The target is a YwqK family toxin-antitoxin system antitoxin from Flavobacterium.

Target sequence: MKKLALFFFLLLSALMIGKNRYTVSTDTIWYDCDYKVTTKENAAIYKIRPYIIKDRYIHVYYNKFTHKNSLISYSLDLYDSKLEGKRTYYYDNGNVNYVVHYKNNVKEGPYIEYYDDAKIYQQGEFRQDKKEGAFIFKKKDGSVFGKEYWTNGVKTSKPTKVKPLTNKSIANR

Starting minibinder sequence: DDDDDDGDTPERKKLKKMRRRILQIIMFLAMIIMAVGDNADDDVEEDLKKLMKDAMKFIKAFMKVSKKLAQ

The two are predicted to dock like this:
Amino acid sequence: MKKLALFFFLLLSALMIGKNRYTVSTDTIWYDCDYKVTTKENAAIYKIRPYIIKDRYIHVYYNKFTHKNSLISYSLDLYDSKLEGKRTYYYDNGNVNYVVHYKNNVKEGPYIEYYDDAKIYQQGEFRQDKKEGAFIFKKKDGSVFGKEYWTNGVKTSKPTKVKPLTNKSIANR
Amino acid sequence: DDDDDDGDTPERKKLKKMRRRILQIIMFLAMIIMAVGDNADDDVEEDLKKLMKDAMKFIKAFMKVSKKLAQ
């Protein structure tokens, strides 16, 4: 482990110091701030070719100027168009902005969104691209300041606790 | 020991090309491992383990080819 870690560190150092054409210039795709393909000169974001893990591709997008993560995405295809798994967007400072989960190219599972200081802003769940269940909103101190409840993508009210009125009572009121 | 001149045999040129390609893959994996490591929680832990295992495989291949070139 120590020899491997040292070797790995030395390779990373060569990457950072020497502008090694082996790692930056090969298979680089350039994107504007909307993740549309563009020229290197006009780009704000870049990606190196995706890497396959088991039966999914990992796409790592970087900020052109800071080299910090911009987006990490999992897909079933080479083009990041058939989403499957975790998709993490980042702030320019390198902190996580939000995390969305996909299954068969639709939002499915946990959703977590952060302030730019890594504190949770909101969290909830998607089912079939639609919000489902509670969405909890937090201040930076962690206190809850809002709640939404969703059923099949439609915001709903909580049921009341009051006893149902009879038709006769409703008519007199 | 990476003398890329005209005196190399075809076999030695092939080994040097293979070593360069393996090094490119190692460096690419290092960038991916760093990115996934920043996102390390329970749902990416197995992905990180797989990436590290793959990196070890290519590092071992790099050393094997380098040993043949030192002969």

All structures and binding effects described here are computational predictions that only experiments could confirm.

## Candidate 1

L51F+I59V is predicted to be deleterious relative to the starting design, the first parent. Binder Leu51 rests against target Tyr51 and Ile53, while Ile59 only grazes target Phe7. The candidate has no reliable pose, so crowding by the new ring is only a possibility.

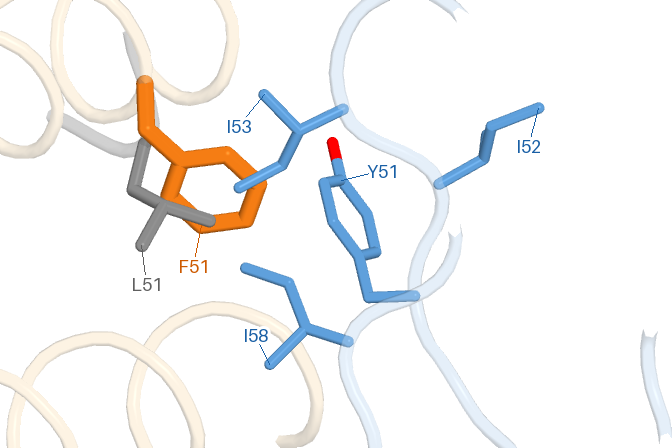
L51F is overlaid on the parent pose, with the old side chain gray, the new one orange, and target Tyr51, Ile52, Ile53 and Ile58 blue. Dashes in these pictures mark polar contacts in a single prediction; the text counts only contacts that most of the models share.

## Candidate 2

For Q24M+D47F, the predicted effect is negative. Binder Gln24 contacts target Tyr22, while Asp47 forms a salt bridge with target Arg56 and a hydrogen bond with Tyr74. A phenylalanine side chain can make neither bond, a plausible cost, although the new binding geometry is uncertain.

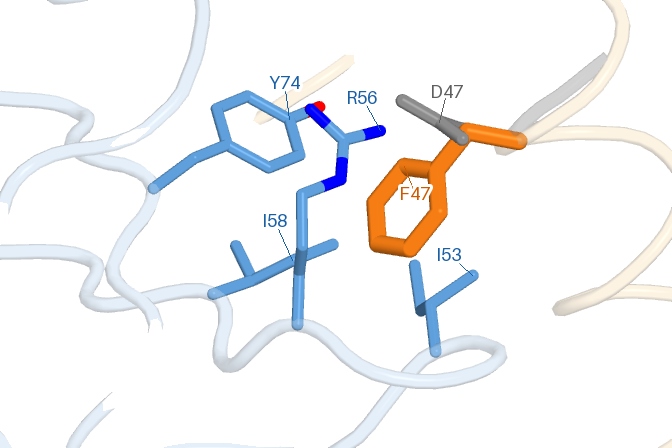
D47F is superimposed on the parent pose beside target Ile53, Arg56 and Tyr74.

## Candidate 3

D41E+M56L is also predicted to be deleterious. Asp41, in the binder's loop, pairs with target Lys86, and Met56 brushes target Leu4. Both mutations preserve side-chain character, and without a dependable model of the complex the loss remains unexplained.

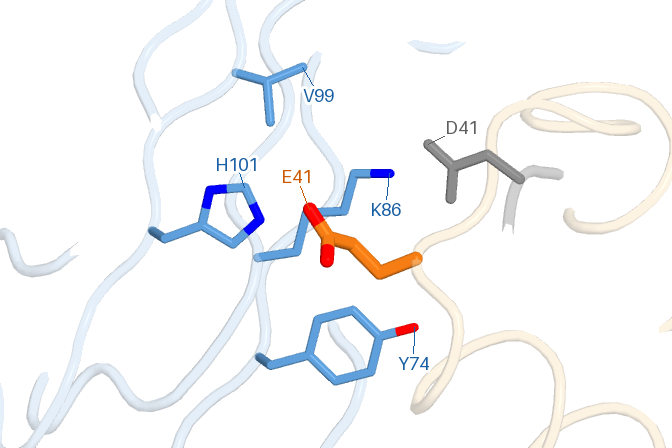
D41E appears on the parent pose near target Lys86 and His101.

## Candidate 4

L29F+M31Q has a negative predicted effect. In the binder's first helix, Leu29 meets target Tyr51, and Met31 lies against target Ile48 and Tyr62. Polar glutamine may suit that hydrophobic patch poorly, but the candidate cannot be placed reliably and either mutation could be responsible.

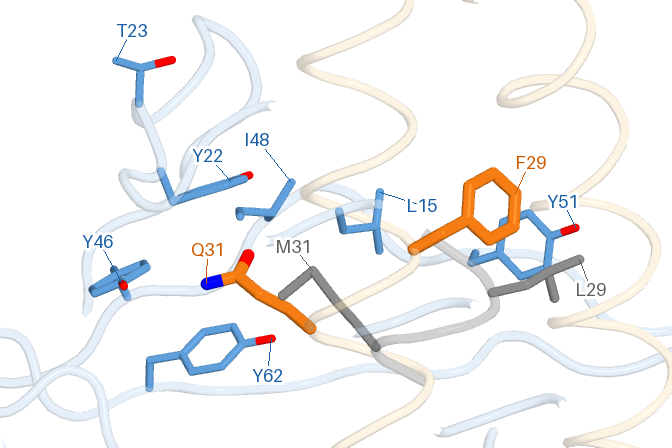
L29F+M31Q is shown with target Ile48, Tyr51 and Tyr62.

## Candidate 5

The predicted effect of F28Q+D47E is negative. Binder Phe28 covers target Ile48, Arg49 and Tyr51, and the replacements' contacts are unresolved. Glutamate keeps the charge at binder position 47, but its extra length might misalign the bonds to target Arg56 and Tyr74.

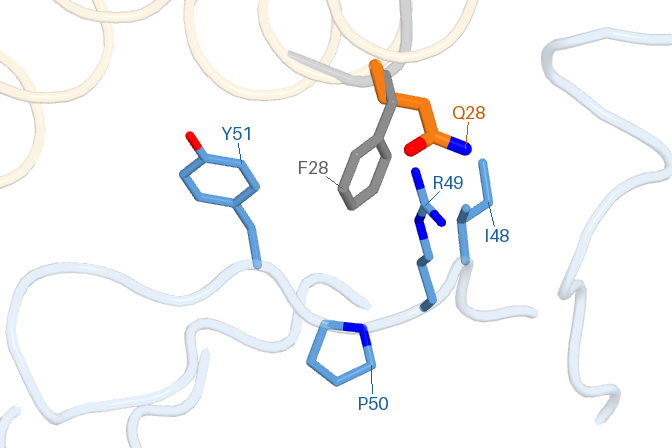
F28Q is laid onto the parent pose near target Ile48, Arg49 and Tyr51.

## Candidate 6

R20G+M31L is predicted to be deleterious, leaving the starting design as the parent. Binder Arg20 hardly reaches target Tyr22, but glycine could destabilize the helix. Alternatively, branched leucine may fit target Ile48 and Tyr62 less well than flexible methionine. No trustworthy pose distinguishes these explanations.

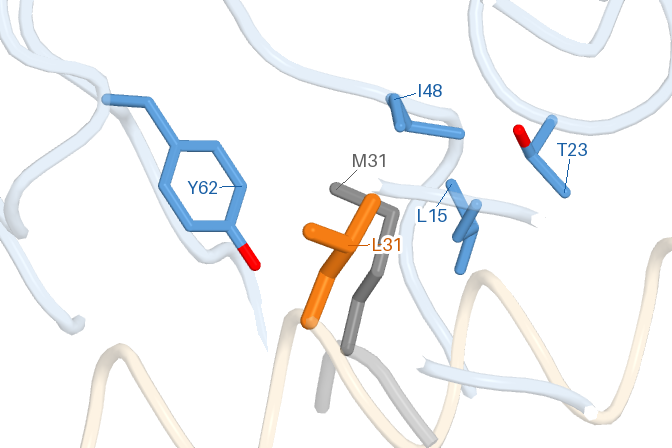
M31L is overlaid on the parent pose beside target Ile48 and Tyr62.

## Candidate 7

A30M+D43E is predicted to be beneficial and becomes the parent. Binder Ala30 touches target Phe8 and Leu12, whereas Met30 reaches Phe9, Leu12 and Met16 in the same hydrophobic stretch. Binder Glu43 retains the hydrogen bond to target His101 and exchanges the salt bridge with Lys86 for packing. Either longer side chain could supply the gain.

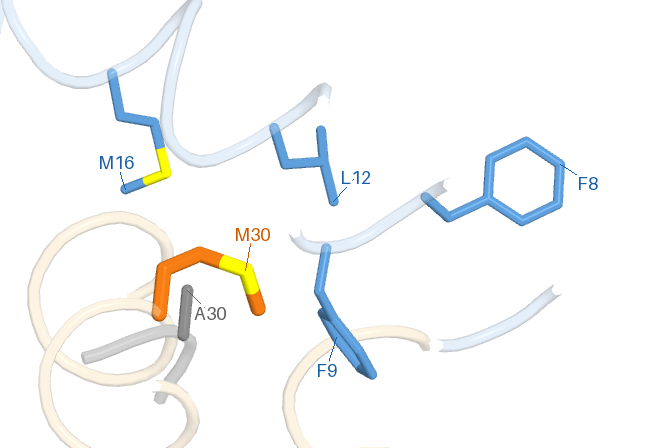
A30M is shown among target Phe8, Phe9, Leu12 and Met16.

## Candidate 8

I32V+I33L is predicted to be strongly deleterious. Binder Ile32 sits against target Tyr51, Ile58 and Val60, while Ile33 has no persistent partner. Shortening Ile32 may leave this hydrophobic site underfilled, though the candidate lacks a reliable pose and the mutations are not separated.

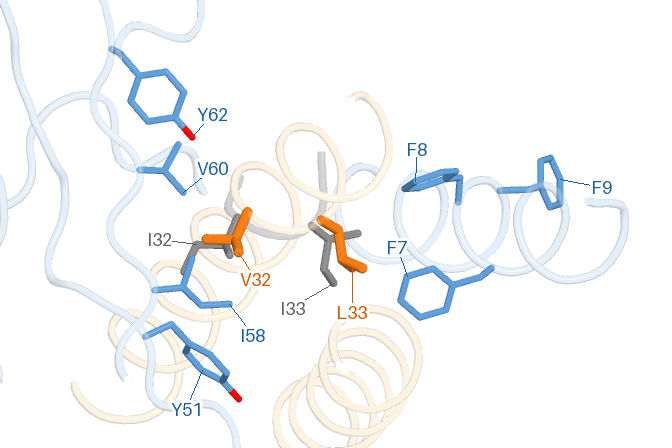
I32V+I33L is drawn with target Phe8, Tyr51, Ile58 and Val60.

## Candidate 9

For A35Y+E43V, the predicted effect is strongly negative. Binder Ala35 contacts target Val60 and hydrogen-bonds through its backbone to Asn69, an approach that may leave little room for tyrosine. Valine at binder position 43 also removes the group that bonds to target His101. No credible arrangement emerges for the complex.

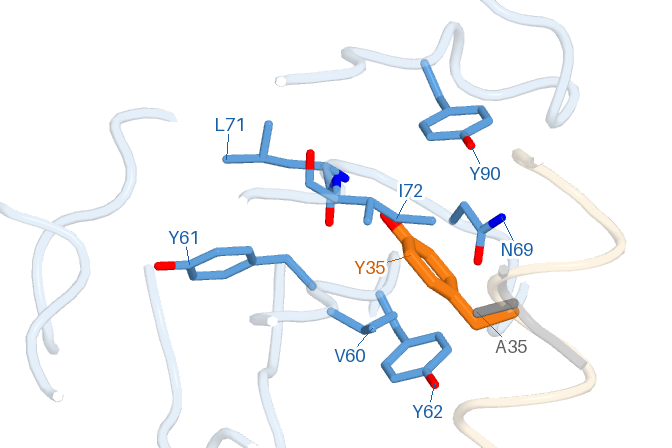
A35Y is placed on the parent pose near target Val60, Tyr62 and Asn69.

## Candidate 10

M27L+V44D has a positive predicted effect, and both mutations are carried forward. Binder residue 27 moves from target Met16 and Lys19 to Leu12. Where Val44 only skims target Tyr74 and Lys86, Asp44 forms a salt bridge with that lysine, a plausible benefit. The pose also shifts, costing contacts that include binder Asn39's hydrogen bond to target Tyr90, so the source of the gain is uncertain.

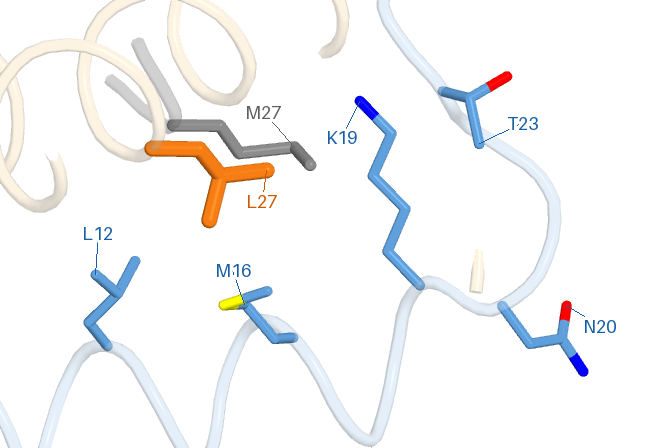
M27L is shown with target Leu12, Met16 and Lys19.

## Candidate 11

L51V+D54G is predicted to be strongly deleterious. Both parent residues engage target Tyr51, Leu51 by packing and Asp54 by a hydrogen bond. The smaller replacements may loosen this hold, and both are poorer helix formers, but their placement on the target is unresolved.

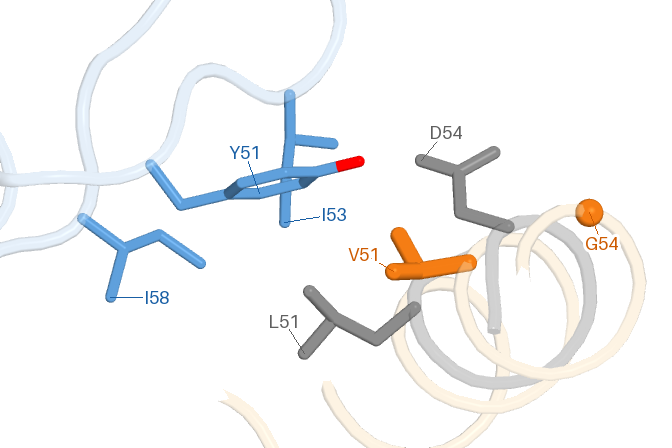
L51V+D54G is superimposed on the parent pose beside target Tyr51, Ile53 and Ile58.

## Candidate 12

The predicted effect of P10D+D54E is negative. Binder position 10 makes no lasting contact before or after, and Glu54 keeps the hydrogen bond to target Tyr51. Binder Asp47 loses its packing against target Ile53, yet Leu51 and Ile59 gain contacts with target Ile58 and Phe8, respectively. These mixed changes do not explain the result.

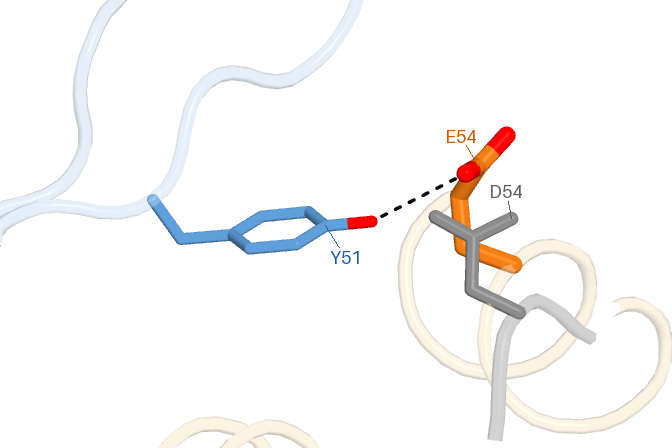
D54E is drawn next to target Tyr51.

## Candidate 13

M34W+D54A is predicted to be deleterious. Binder Met34 leans on target Phe9, whereas the bulkier Trp34 finds no stable partner in a shifted pose. Ala54 gives up the hydrogen bond to target Tyr51. Either loss may outweigh the new contact between binder Leu51 and target Ile58.

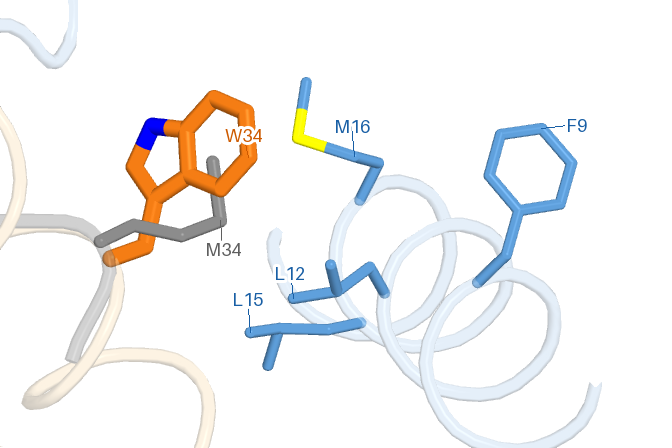
M34W appears with target Phe9, Leu12, Leu15 and Met16.

## Candidate 14

F28R+D38E is predicted to be strongly beneficial and becomes the parent. Of Phe28's target partners, Ile48, Arg49 and Tyr51, binder Arg28 keeps only Arg49, bringing like charges together. Binder residue 38 remains marginal, near target Asn69. Neither local change explains the gain, which may instead come from a shifted pose in which binder Ile32 reaches target Ile48 and binder Asp54 settles against target Tyr51.

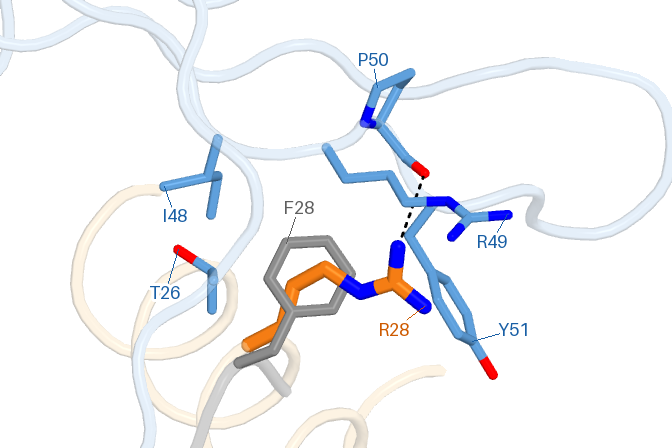
F28R is shown beside target Ile48, Arg49 and Tyr51.

## Candidate 15

M30F+A35D has a strongly negative predicted effect. Binder residue 30 switches from target Phe8 to Leu12 as the pose moves. Asp35 keeps alanine's contacts with target Val60 and Tyr62 and hydrogen-bonds to the latter, while binder Met31 loses its backbone bond to that tyrosine. Partly burying a charge may cost more than the new bond returns, although Phe30 could contribute.

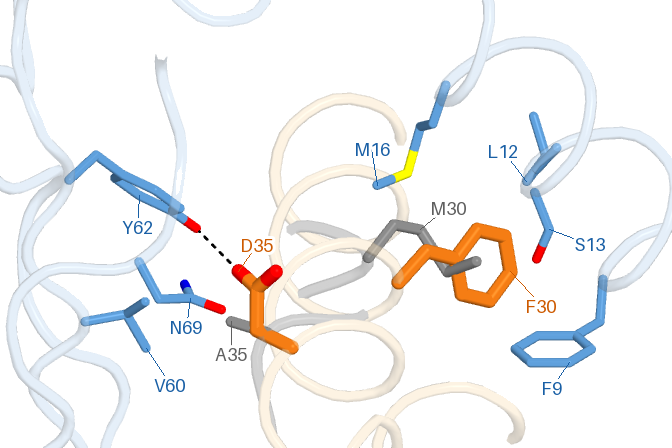
M30F+A35D is drawn with target Leu12, Val60, Tyr62 and Asn69.

## Candidate 16

R28Q+D42N is predicted to be neutral, so the parent is retained. In an adjusted pose, binder Gln28 avoids the like-charge pairing, hydrogen-bonds to the backbone of target Arg49 and Pro50, and contacts Tyr51. Binder position 42 has no steady partner in either design. Arginine thus appears dispensable, and tolerance of glutamine here casts suspicion on D47E in candidate 5, albeit with a different parent.

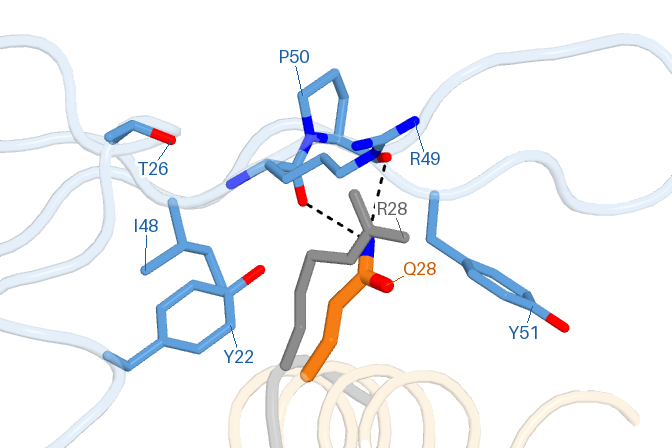
R28Q appears alongside target Arg49, Pro50 and Tyr51.

## Candidate 17

I32K+N39D is predicted to be strongly deleterious. Binder Ile32 nestles among target Ile48, Tyr51, Ile58 and Val60, and Asn39 touches target Val96. Both mutations put charge against nonpolar surfaces, probably most harmfully at position 32, though no dependable pose confirms this.

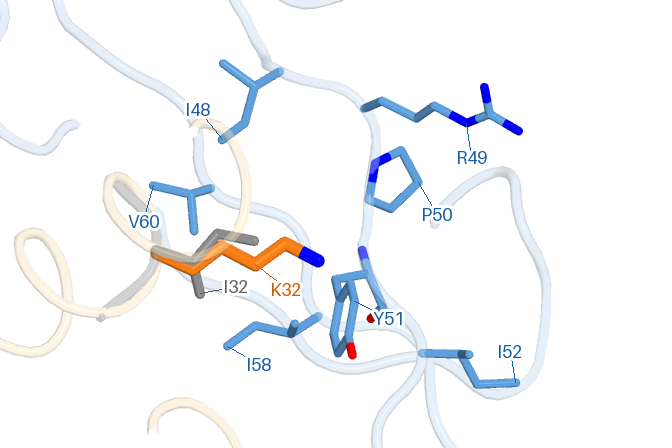
I32K is laid onto the parent pose among target Ile48, Tyr51, Ile58 and Val60.

## Candidate 18

For Q24M+M30G, the predicted effect is neutral, and neither mutation is kept. Binder Gln24 scarcely meets target Ser25, whereas Met24 lies against target Tyr22. Gly30 loses methionine's contact with target Phe8 and only grazes Leu11 and Leu15. The pose shifts and binder Leu51 gains target Ile58, so added and lost packing may cancel.

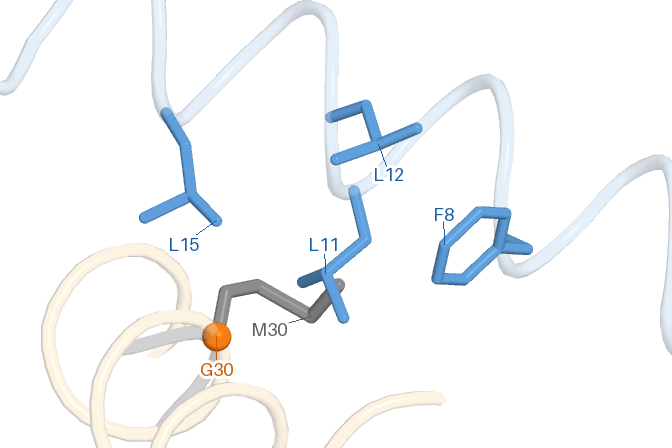
M30G is shown with target Phe8, Leu11, Leu12 and Leu15.

## The resulting design

The best design is candidate 14, which carries M27L+F28R+A30M+D38E+D43E+V44D and is predicted to bind far better than the starting design.

Final sequence: DDDDDDGDTPERKKLKKMRRRILQIILRLMMIIMAVGENADDEDEEDLKKLMKDAMKFIKAFMKVSKKLAQ

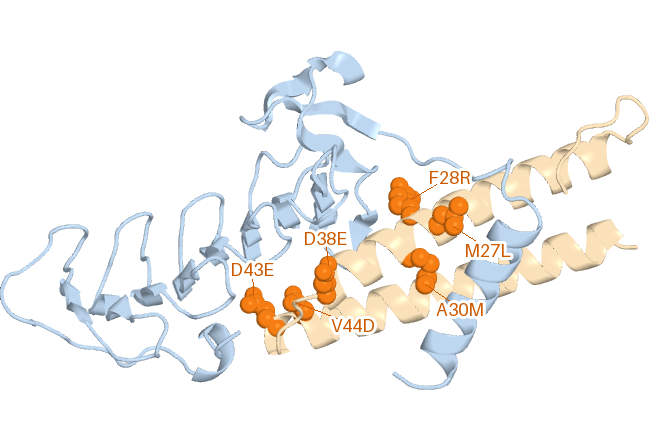
The final complex is shown with the target pale blue, the binder pale orange, and side chains that differ from the start as orange spheres.

The predictions favor a hydrophobic center, with binder Met31, Ile32 and a small Ala35 covering target Ile48, Tyr51, Ile58, Val60 and Tyr62. Binder Leu29 and Leu51 also pack against target Tyr51, to which Asp54 hydrogen-bonds. They favor acidic binder residues alongside this center: Asp41 and Asp44 at target Lys86, Glu43 at His101, Glu46 at Lys54, and Asp47 at Arg56 and Tyr74. Binder position 28 accepts arginine or glutamine, while Met30, against target Phe8, appears replaceable when packing is gained elsewhere.

Because every candidate pairs two mutations, individual preferences remain inferences. With that caution, the predictions argue against charge at binder position 32, bulk or charge at 35, shortening Ile32 or Leu51, and replacing Met31, Asp47 or Asp54, even with chemically similar residues.